The target was the YodL-like protein of Falsibacillus pallidus.

Target sequence: MALMEKLKIRRALEKEMDLTLFQTPEYGQEKGYSQVYRTIISSRSHEEALNYLFKKFSVPDLMPKEFEGRFMGTGDIVLIDEYRGGQHYFQLKSGGWKKINRVHLR

Starting nanobody, with residues numbered sequentially along the chain: QVQLVESGGGLVQAGGSLRLSCAASGSTISSLTMGWYRQAPGKQRDFLAVIRIGGDTSYADSVKGRFTISRDNAKNTAYLQMNSLKVEDTAVYYCAARTFTPLPRKYWGQGTQVTVSS

Computed backbone of the complex, before any changes:
Amino acid sequence: MALMEKLKIRRALEKEMDLTLFQTPEYGQEKGYSQVYRTIISSRSHEEALNYLFKKFSVPDLMPKEFEGRFMGTGDIVLIDEYRGGQHYFQLKSGGWKKINRVHLR
Amino acid sequence: QVQLVESGGGLVQAGGSLRLSCAASGSTISSLTMGWYRQAPGKQRDFLAVIRIGGDTSYADSVKGRFTISRDNAKNTAYLQMNSLKVEDTAVYYCAARTFTPLPRKYWGQGTQVTVSS
């Protein structure tokens, strides 16, 4: 398989994903979530998209200077909107991301 | 409804210092992200500094090392300490607050004039 065909296959596996980060004002709160960041990326998987946000909001040098939320932590929620592929909600737990029902976004 | 009132502006000589205050009402500032911005005549409103709910801060490169944002939760007031002032710091300074509601809102004060003379 020629290199150009392999590159086309890899790009075909990427999906456009609309990502929204939700945070409570303080760590440990179970309600009061607010949208603090939204971006659209091309990603091959939910795991890749979640890692993108985790790095961006866990590494001081990568965080936007005018970002109005806090460092990402346990309890934060990410919505991945794949348009026709639906909406998928994930919450950060001590062991990683857990898929959740949108009713937990209170 | 959050209301913000800036104070502490005025005329100051270059090299001098000034502390701006932003008194908040309608919400506890410990549950808000607070920021400072400025607008010189004929220019866009520029970001200066932010203090986030967890206490982390960030600054625009043009003021880093000279300006310090802080807050006093007991007085429900945010501050901007401005040192080593330059003539180009002349502007109207605005306090901003961002709420953490499902539909977040950003509130602005009316501004306080800072004029730096040579």

All structures and outcomes described here came from computation, and no affinity was measured.

The first step combined Ile53Leu + Tyr59Asn + Thr101Gly. In the nanobody's CDR2, Ile53 rested against the target's Pro25 and Tyr59 grazed its Lys65, while the backbone of Thr101 in CDR3 hydrogen-bonded to the target's Ser34. The combination was predicted to strengthen binding and became the baseline, the design on which further mutations were made. Each new residue kept its predecessor's contact, although the nanobody's Arg52 lost a hydrogen bond to the target's Gly69 backbone and its Arg98 lost one to Ser34. These contacts did not explain the gain, and no single mutation could be credited. Position 101 evidently needed no side chain to make its bond.

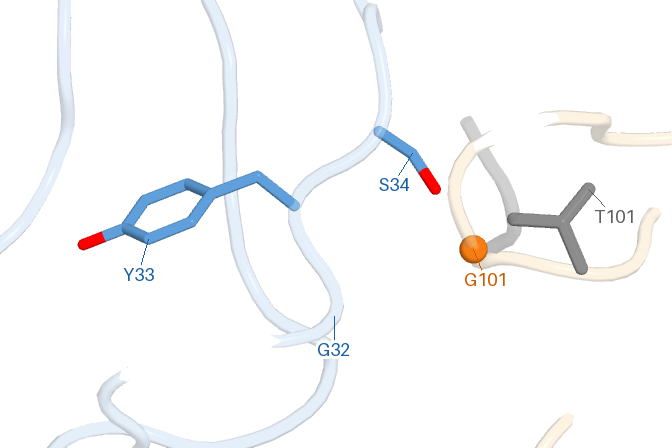
Thr101Gly beside the target's Gly32, Tyr33 and Ser34, with the old side chain in gray, the new residue in orange and target residues in blue. Only one of the repeated predictions is pictured each time, with dashes for its possible hydrogen bonds; the text counts only contacts that most of the models share.

The second step was Asp56Ser, at a CDR2 position where the aspartate lay against the target's Phe71. The modelled interaction got weaker, and Asp56 stayed. Serine still touched Phe71, so no lost contact accounted for the result, though a smaller side chain may have covered less of the ring.

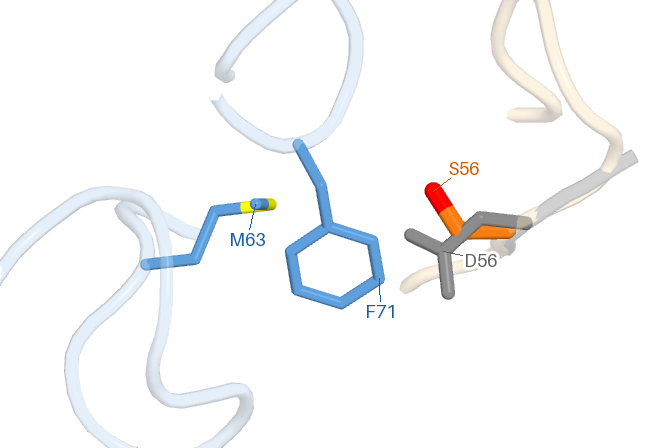
Asp56Ser with the target's Met63 and Phe71.

Next came Phe100His in CDR3, where the phenyl ring packed against Ser34 and Val36 on a strand of the target. This variant was predicted to bind far worse, and it could not be placed on the target with confidence. Histidine is also flat and aromatic, but it is smaller and carries ring nitrogens that prefer water or hydrogen-bond partners. It was probably a poor match for the hydrocarbon side chain of Val36.

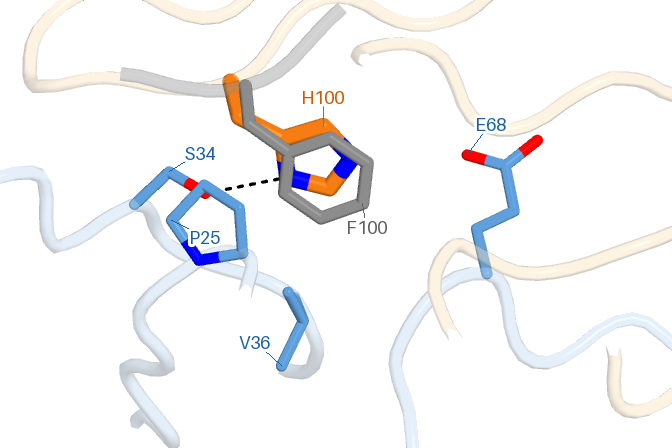
Phe100His with the target's Pro25, Ser34, Val36 and Glu68.

Step four returned to the aspartate facing the target's Phe71, with Asp56Val. The mutation was predicted to weaken binding and was set aside. Valine kept the Phe71 contact, and the nanobody's Arg52 even gained packing against the target's Met63 and Glu68 and a hydrogen bond to the Pro64 backbone. The contacts thus left the decline unexplained: a nonpolar residue beside an aromatic ring, attractive in principle, brought no benefit in this background.

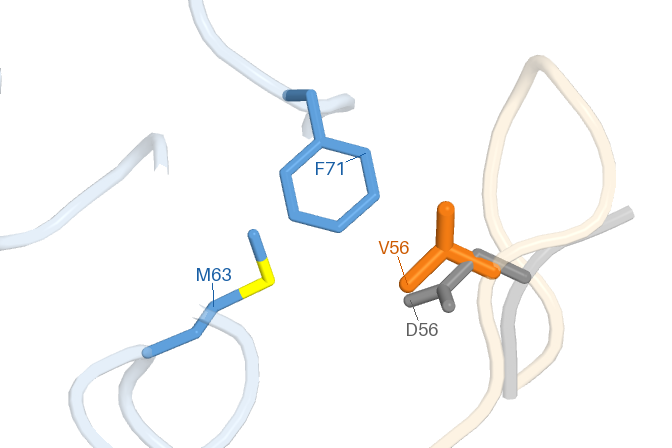
Asp56Val with the target's Met63 and Phe71.

Gly101Arg, the fifth step, put a long, charged side chain on the CDR3 residue whose backbone bonded to the target's Ser34. It was predicted to be severely damaging, and no reliable binding arrangement emerged. A backbone hydrogen bond requires the chains to approach closely, so arginine may have been too bulky for a place that had accommodated threonine and glycine.

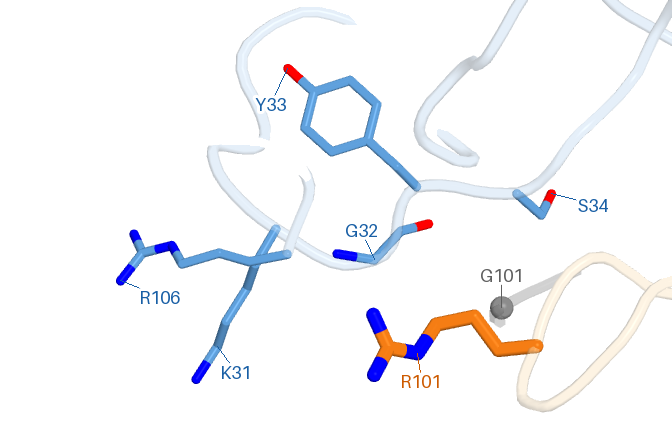
Gly101Arg with the target's Lys31, Gly32, Tyr33, Ser34 and Arg106.

In step six the mutation was Arg98Phe. This CDR3 arginine joined two parts of the target, hydrogen-bonding to the backbone of Gln35 on the strand while packing against Glu68 in a loop and forming a salt bridge with it. Predicted binding became much weaker, with no dependable model of the complex. Phenylalanine offers bulk but neither a positive charge nor a side-chain hydrogen-bond donor, so the likely cost was the loss of both polar links.

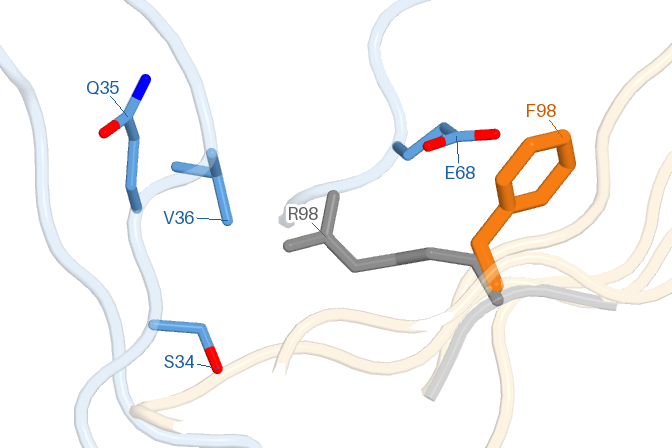
Arg98Phe, overlaid on the baseline's pose, with the target's Ser34, Gln35, Val36 and Glu68.

The seventh step, Leu53Phe, enlarged the CDR2 residue that leaned on the target's Pro25. The variant was predicted to bind worse, and leucine remained. The ring reached the target's Gly69 and Arg70 as well as Pro25. Elsewhere, the nanobody's Arg52 gained a hydrogen bond to the Pro64 backbone, and its Gly101 formed a backbone bond with the target's Gly32. The added contacts gave no account of the loss, but a rigid ring may have fitted less comfortably than a branched aliphatic side chain.

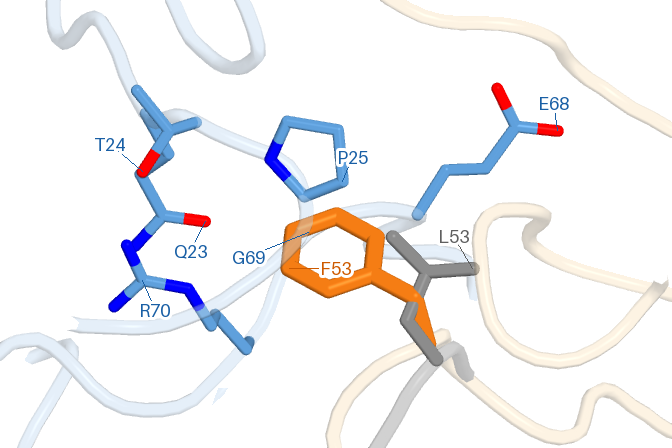
Leu53Phe with the target's Gln23, Thr24, Pro25, Glu68, Gly69 and Arg70.

Step eight tested Gly101Gln, again at the residue bonded through its backbone to the target's Ser34. The modelled interaction got much weaker, and the nanobody's placement became uncertain. Because glutamine is neutral, positive charge alone could not explain the trouble at this position. Both it and arginine are long, which suggested limited room or a CDR3 shape best served by a small residue.

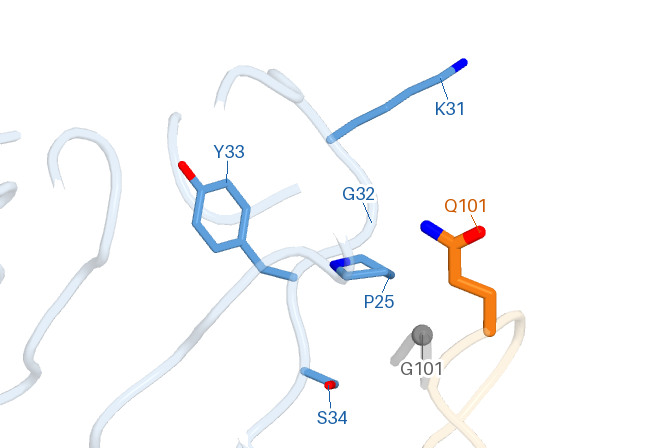
Gly101Gln with the target's Pro25, Lys31, Gly32, Tyr33 and Ser34.

The ninth step, Phe100Asn, exchanged the CDR3 ring lying on the target's Ser34 and Val36 for a small amide. It was predicted to weaken binding sharply and yielded no trustworthy complex. Together with the histidine result, this suggested that the site called for nonpolar surface, for which hydrogen-bonding capacity was no substitute.

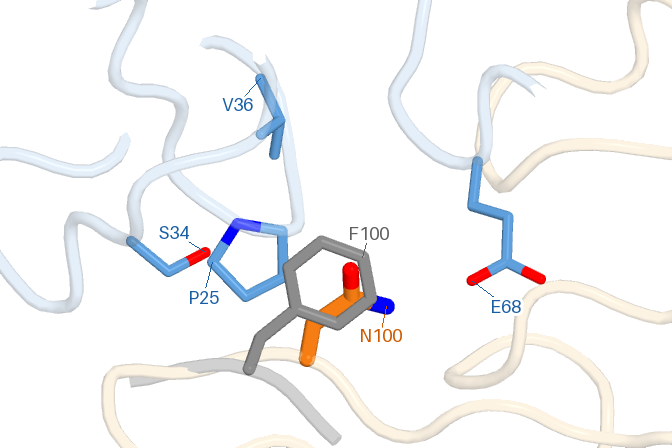
Phe100Asn with the target's Pro25, Ser34, Val36 and Glu68.

Step ten moved to CDR1 with Thr33Ser. The threonine packed against the target's Glu68 and hydrogen-bonded to its backbone. This mutation was predicted to be advantageous and entered the baseline. Serine kept the packing but now bonded to the glutamate's side chain. The nanobody's Arg52 also shifted, gaining contact with Met63 and Glu68 and trading its bond to the Lys65 backbone for one to Pro64, while its Phe100 lost touch with Ser34. Removing a methyl group may have let the hydroxyl and its neighbors settle better around Glu68. Similar Arg52 gains had accompanied the weaker Asp56Val variant, however, so they were not a sufficient explanation.

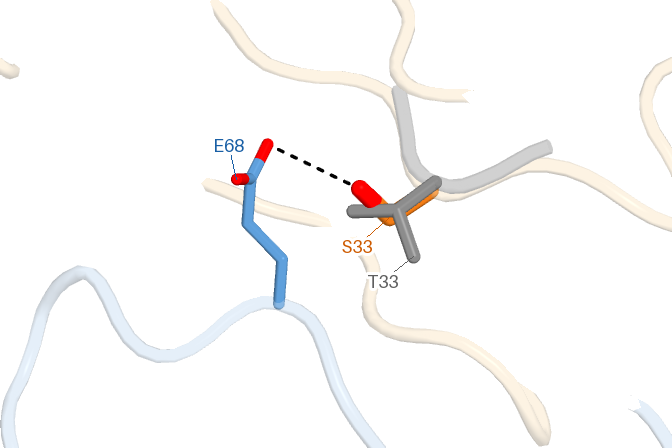
Thr33Ser with the target's Glu68.

The eleventh step brought together Asp56Thr + Ser58Arg + Lys106Ser. In CDR2, Asp56 touched the target's Phe71, and Ser58 packed against Lys65 and hydrogen-bonded to its backbone; in CDR3, Lys106 formed a salt bridge with the target's Glu68. The set was predicted to be highly damaging, leaving no credible binding mode, and was dropped. Serine at 106 could not supply the salt bridge, and arginine at 58 may have crowded or repelled Lys65. Either was plausible, but the three effects could not be separated.

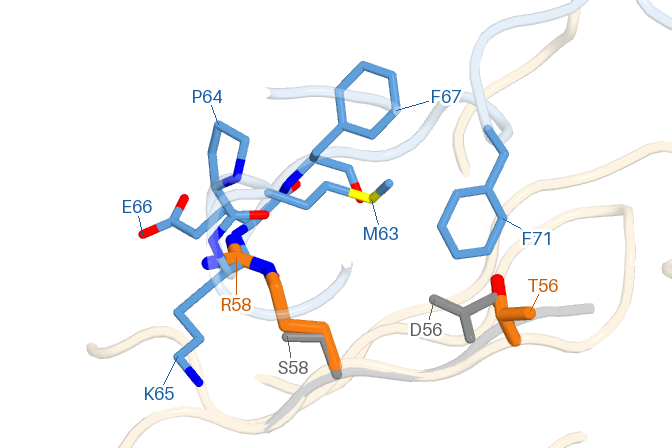
Ser58Arg and Asp56Thr, overlaid on the baseline's pose, with the target's Met63, Pro64, Lys65, Glu66, Phe67 and Phe71.

Arg52Tyr followed as step twelve. This CDR2 arginine lay along a target loop, packing against Met63, Phe67 and Glu68 and hydrogen-bonding to the backbones of Pro64 and Phe67. The tyrosine variant was predicted to bind much worse, and its position on the target was unresolved. Arginine can present several donors to backbone carbonyls from the end of a flexible chain, an arrangement that a stiff ring with one hydroxyl probably could not reproduce.

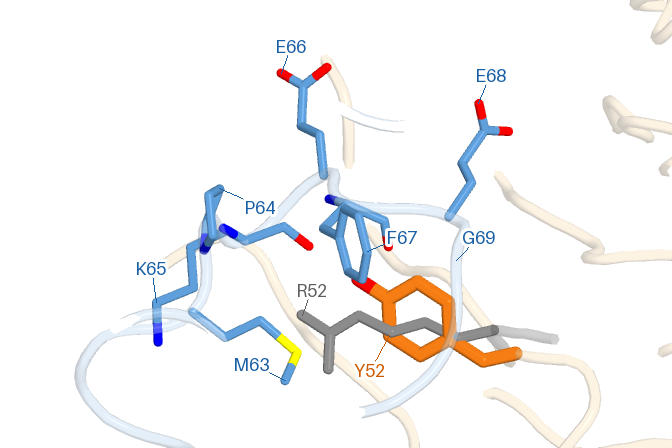
Arg52Tyr, overlaid on the baseline's pose, with the target loop from Met63 to Gly69.

Step thirteen applied Ser33Val + Leu53Gly + Arg98Phe. All three original residues engaged the target's Glu68: Ser33 by packing and a hydrogen bond, Leu53 by a bond between backbones, and Arg98 by packing and its salt bridge. In this baseline Leu53 also lay against the target's Pro25, Gly69 and Arg70, and Arg98 still bonded to the Gln35 backbone. The modelled interaction weakened greatly, and no convincing complex was found. Losing the hydroxyl at 33 and the packing at 53 may have contributed, but Arg98Phe had been similarly damaging alone, so little could be learned about its companions.

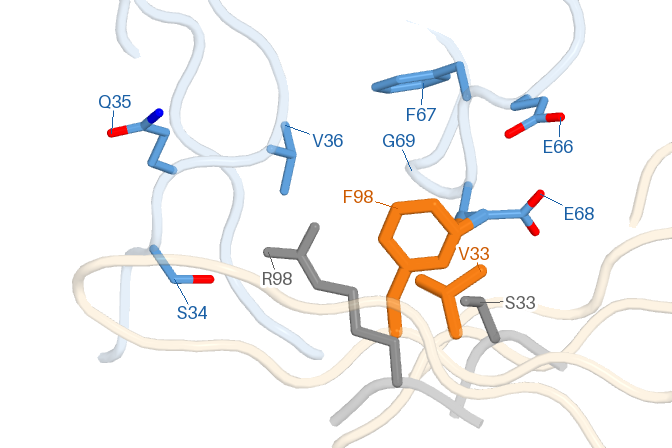
Arg98Phe and Ser33Val with the target's Ser34 to Val36 and Glu66 to Gly69.

The fourteenth step paired Asp56Val + Pro102Ile. Asp56 in CDR2 still met the target's Phe71, and Pro102 in CDR3 sat against its Gly32. The pair was predicted to strengthen binding, and both mutations were carried forward. Valine retained the Phe71 contact, whereas isoleucine only brushed Gly32 and Tyr33. The nanobody's Phe100 gained contact with the target's Pro25, and its Ser58 stopped packing against Lys65. Since Asp56Val alone had been unfavorable, it was possible that freeing CDR3 from proline's backbone constraint helped. That earlier test had preceded Thr33Ser, however, and Pro102Ile was never tried alone, so the credit remained with the pair.

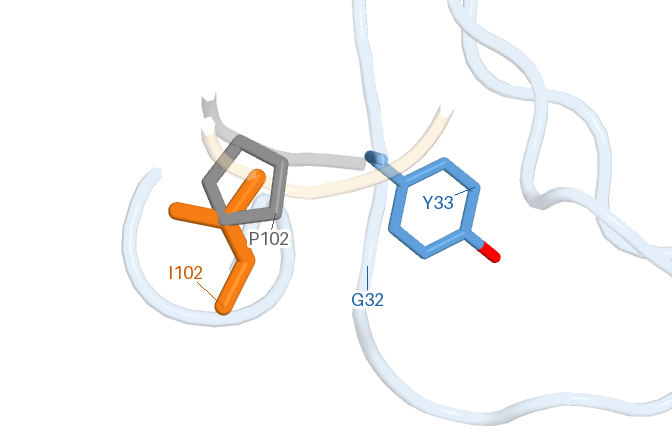
Pro102Ile with the target's Gly32 and Tyr33.

Step fifteen was Pro104Asp, at another CDR3 proline, this one packed against the target's Ser34. The variant was predicted to bind better and became the baseline. Aspartate formed a hydrogen bond with Ser34, and the nanobody's Phe100 regained contact with that serine while leaving Pro25. A carboxylate is a good acceptor for a serine hydroxyl, so the new polar partnership was a likely source of the gain, perhaps aided by greater backbone freedom.

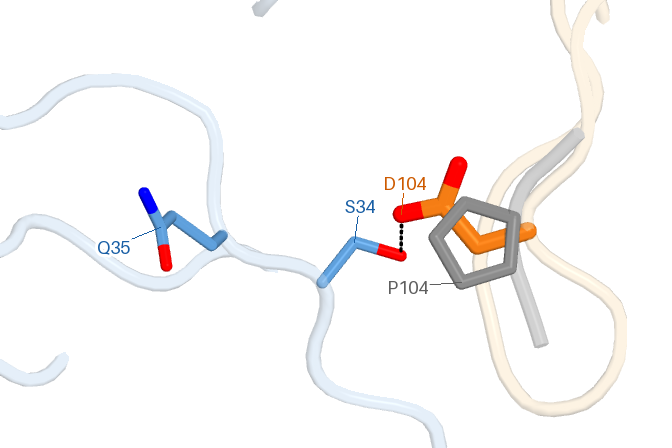
Pro104Asp with the target's Ser34 and Gln35.

In step sixteen, Phe100Ile replaced the CDR3 ring, by then touching the target's Ser34, Val36 and Glu68, with a branched aliphatic side chain. It was predicted to weaken binding, and phenylalanine was kept. Isoleucine held on to Val36 and Glu68 but not Ser34. Added packing of the nanobody's Ser58, Ile102 and Asp104 against the target's Lys65, Gly32 and Ser34, respectively, did not compensate. The decline was milder than with histidine or asparagine in an earlier baseline, suggesting that nonpolar character mattered most and that the broad ring added useful coverage.

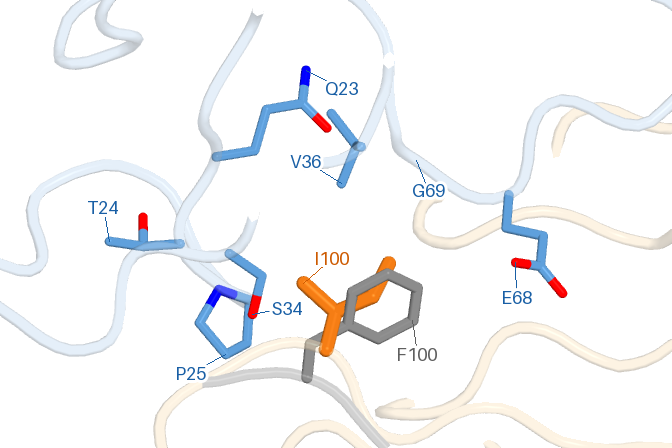
Phe100Ile with the target's Gln23, Thr24, Pro25, Ser34, Val36, Glu68 and Gly69.

The best design overall was the baseline from step fifteen, carrying Thr33Ser + Ile53Leu + Asp56Val + Tyr59Asn + Thr101Gly + Pro102Ile + Pro104Asp. It was predicted to bind far better than the starting nanobody, and its interface was modelled with confidence.

Its sequence was: QVQLVESGGGLVQAGGSLRLSCAASGSTISSLSMGWYRQAPGKQRDFLAVIRLGGVTSNADSVKGRFTISRDNAKNTAYLQMNSLKVEDTAVYYCAARTFGILDRKYWGQGTQVTVSS

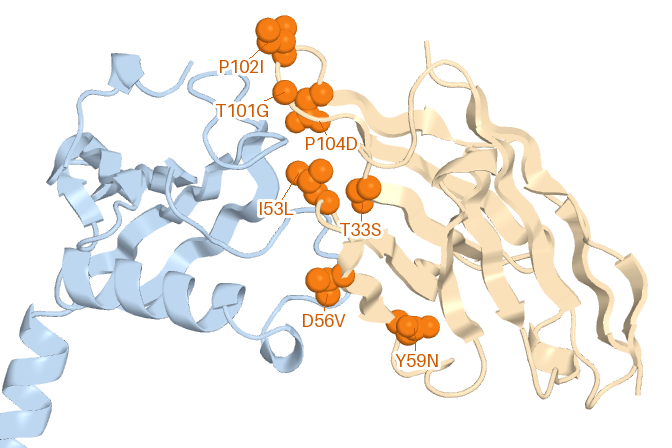
The whole final complex, with the target in pale blue, the nanobody in pale orange and the side chains that differ from the start as orange spheres.

Taken together, the predictions favored a binder that gripped both the target's Met63 to Phe71 loop and its Ser34 to Val36 strand, with Glu68 at the center. On the nanobody, this meant arginine at 52 to bond to the loop's backbone and arginine at 98 to link Glu68 with Gln35. Lys106 supplied another salt bridge to Glu68, and Ser58 and the framework's Phe47 and Asp61 held the region around the target's Lys65, although none of these was tested alone. Serine was preferred to threonine at 33, even though it only packed against Glu68 in the final model. Along the strand, the favored nanobody residues were a large nonpolar ring at 100, a small residue at 101 and an aspartate at 104 to pair with Ser34. Leucine suited 53, while Val56 and Ile102 were supported only as a pair. The predictions argued against aromatic replacements for either arginine, polar residues at 100, long side chains at 101, phenylalanine at 53 and serine at 56.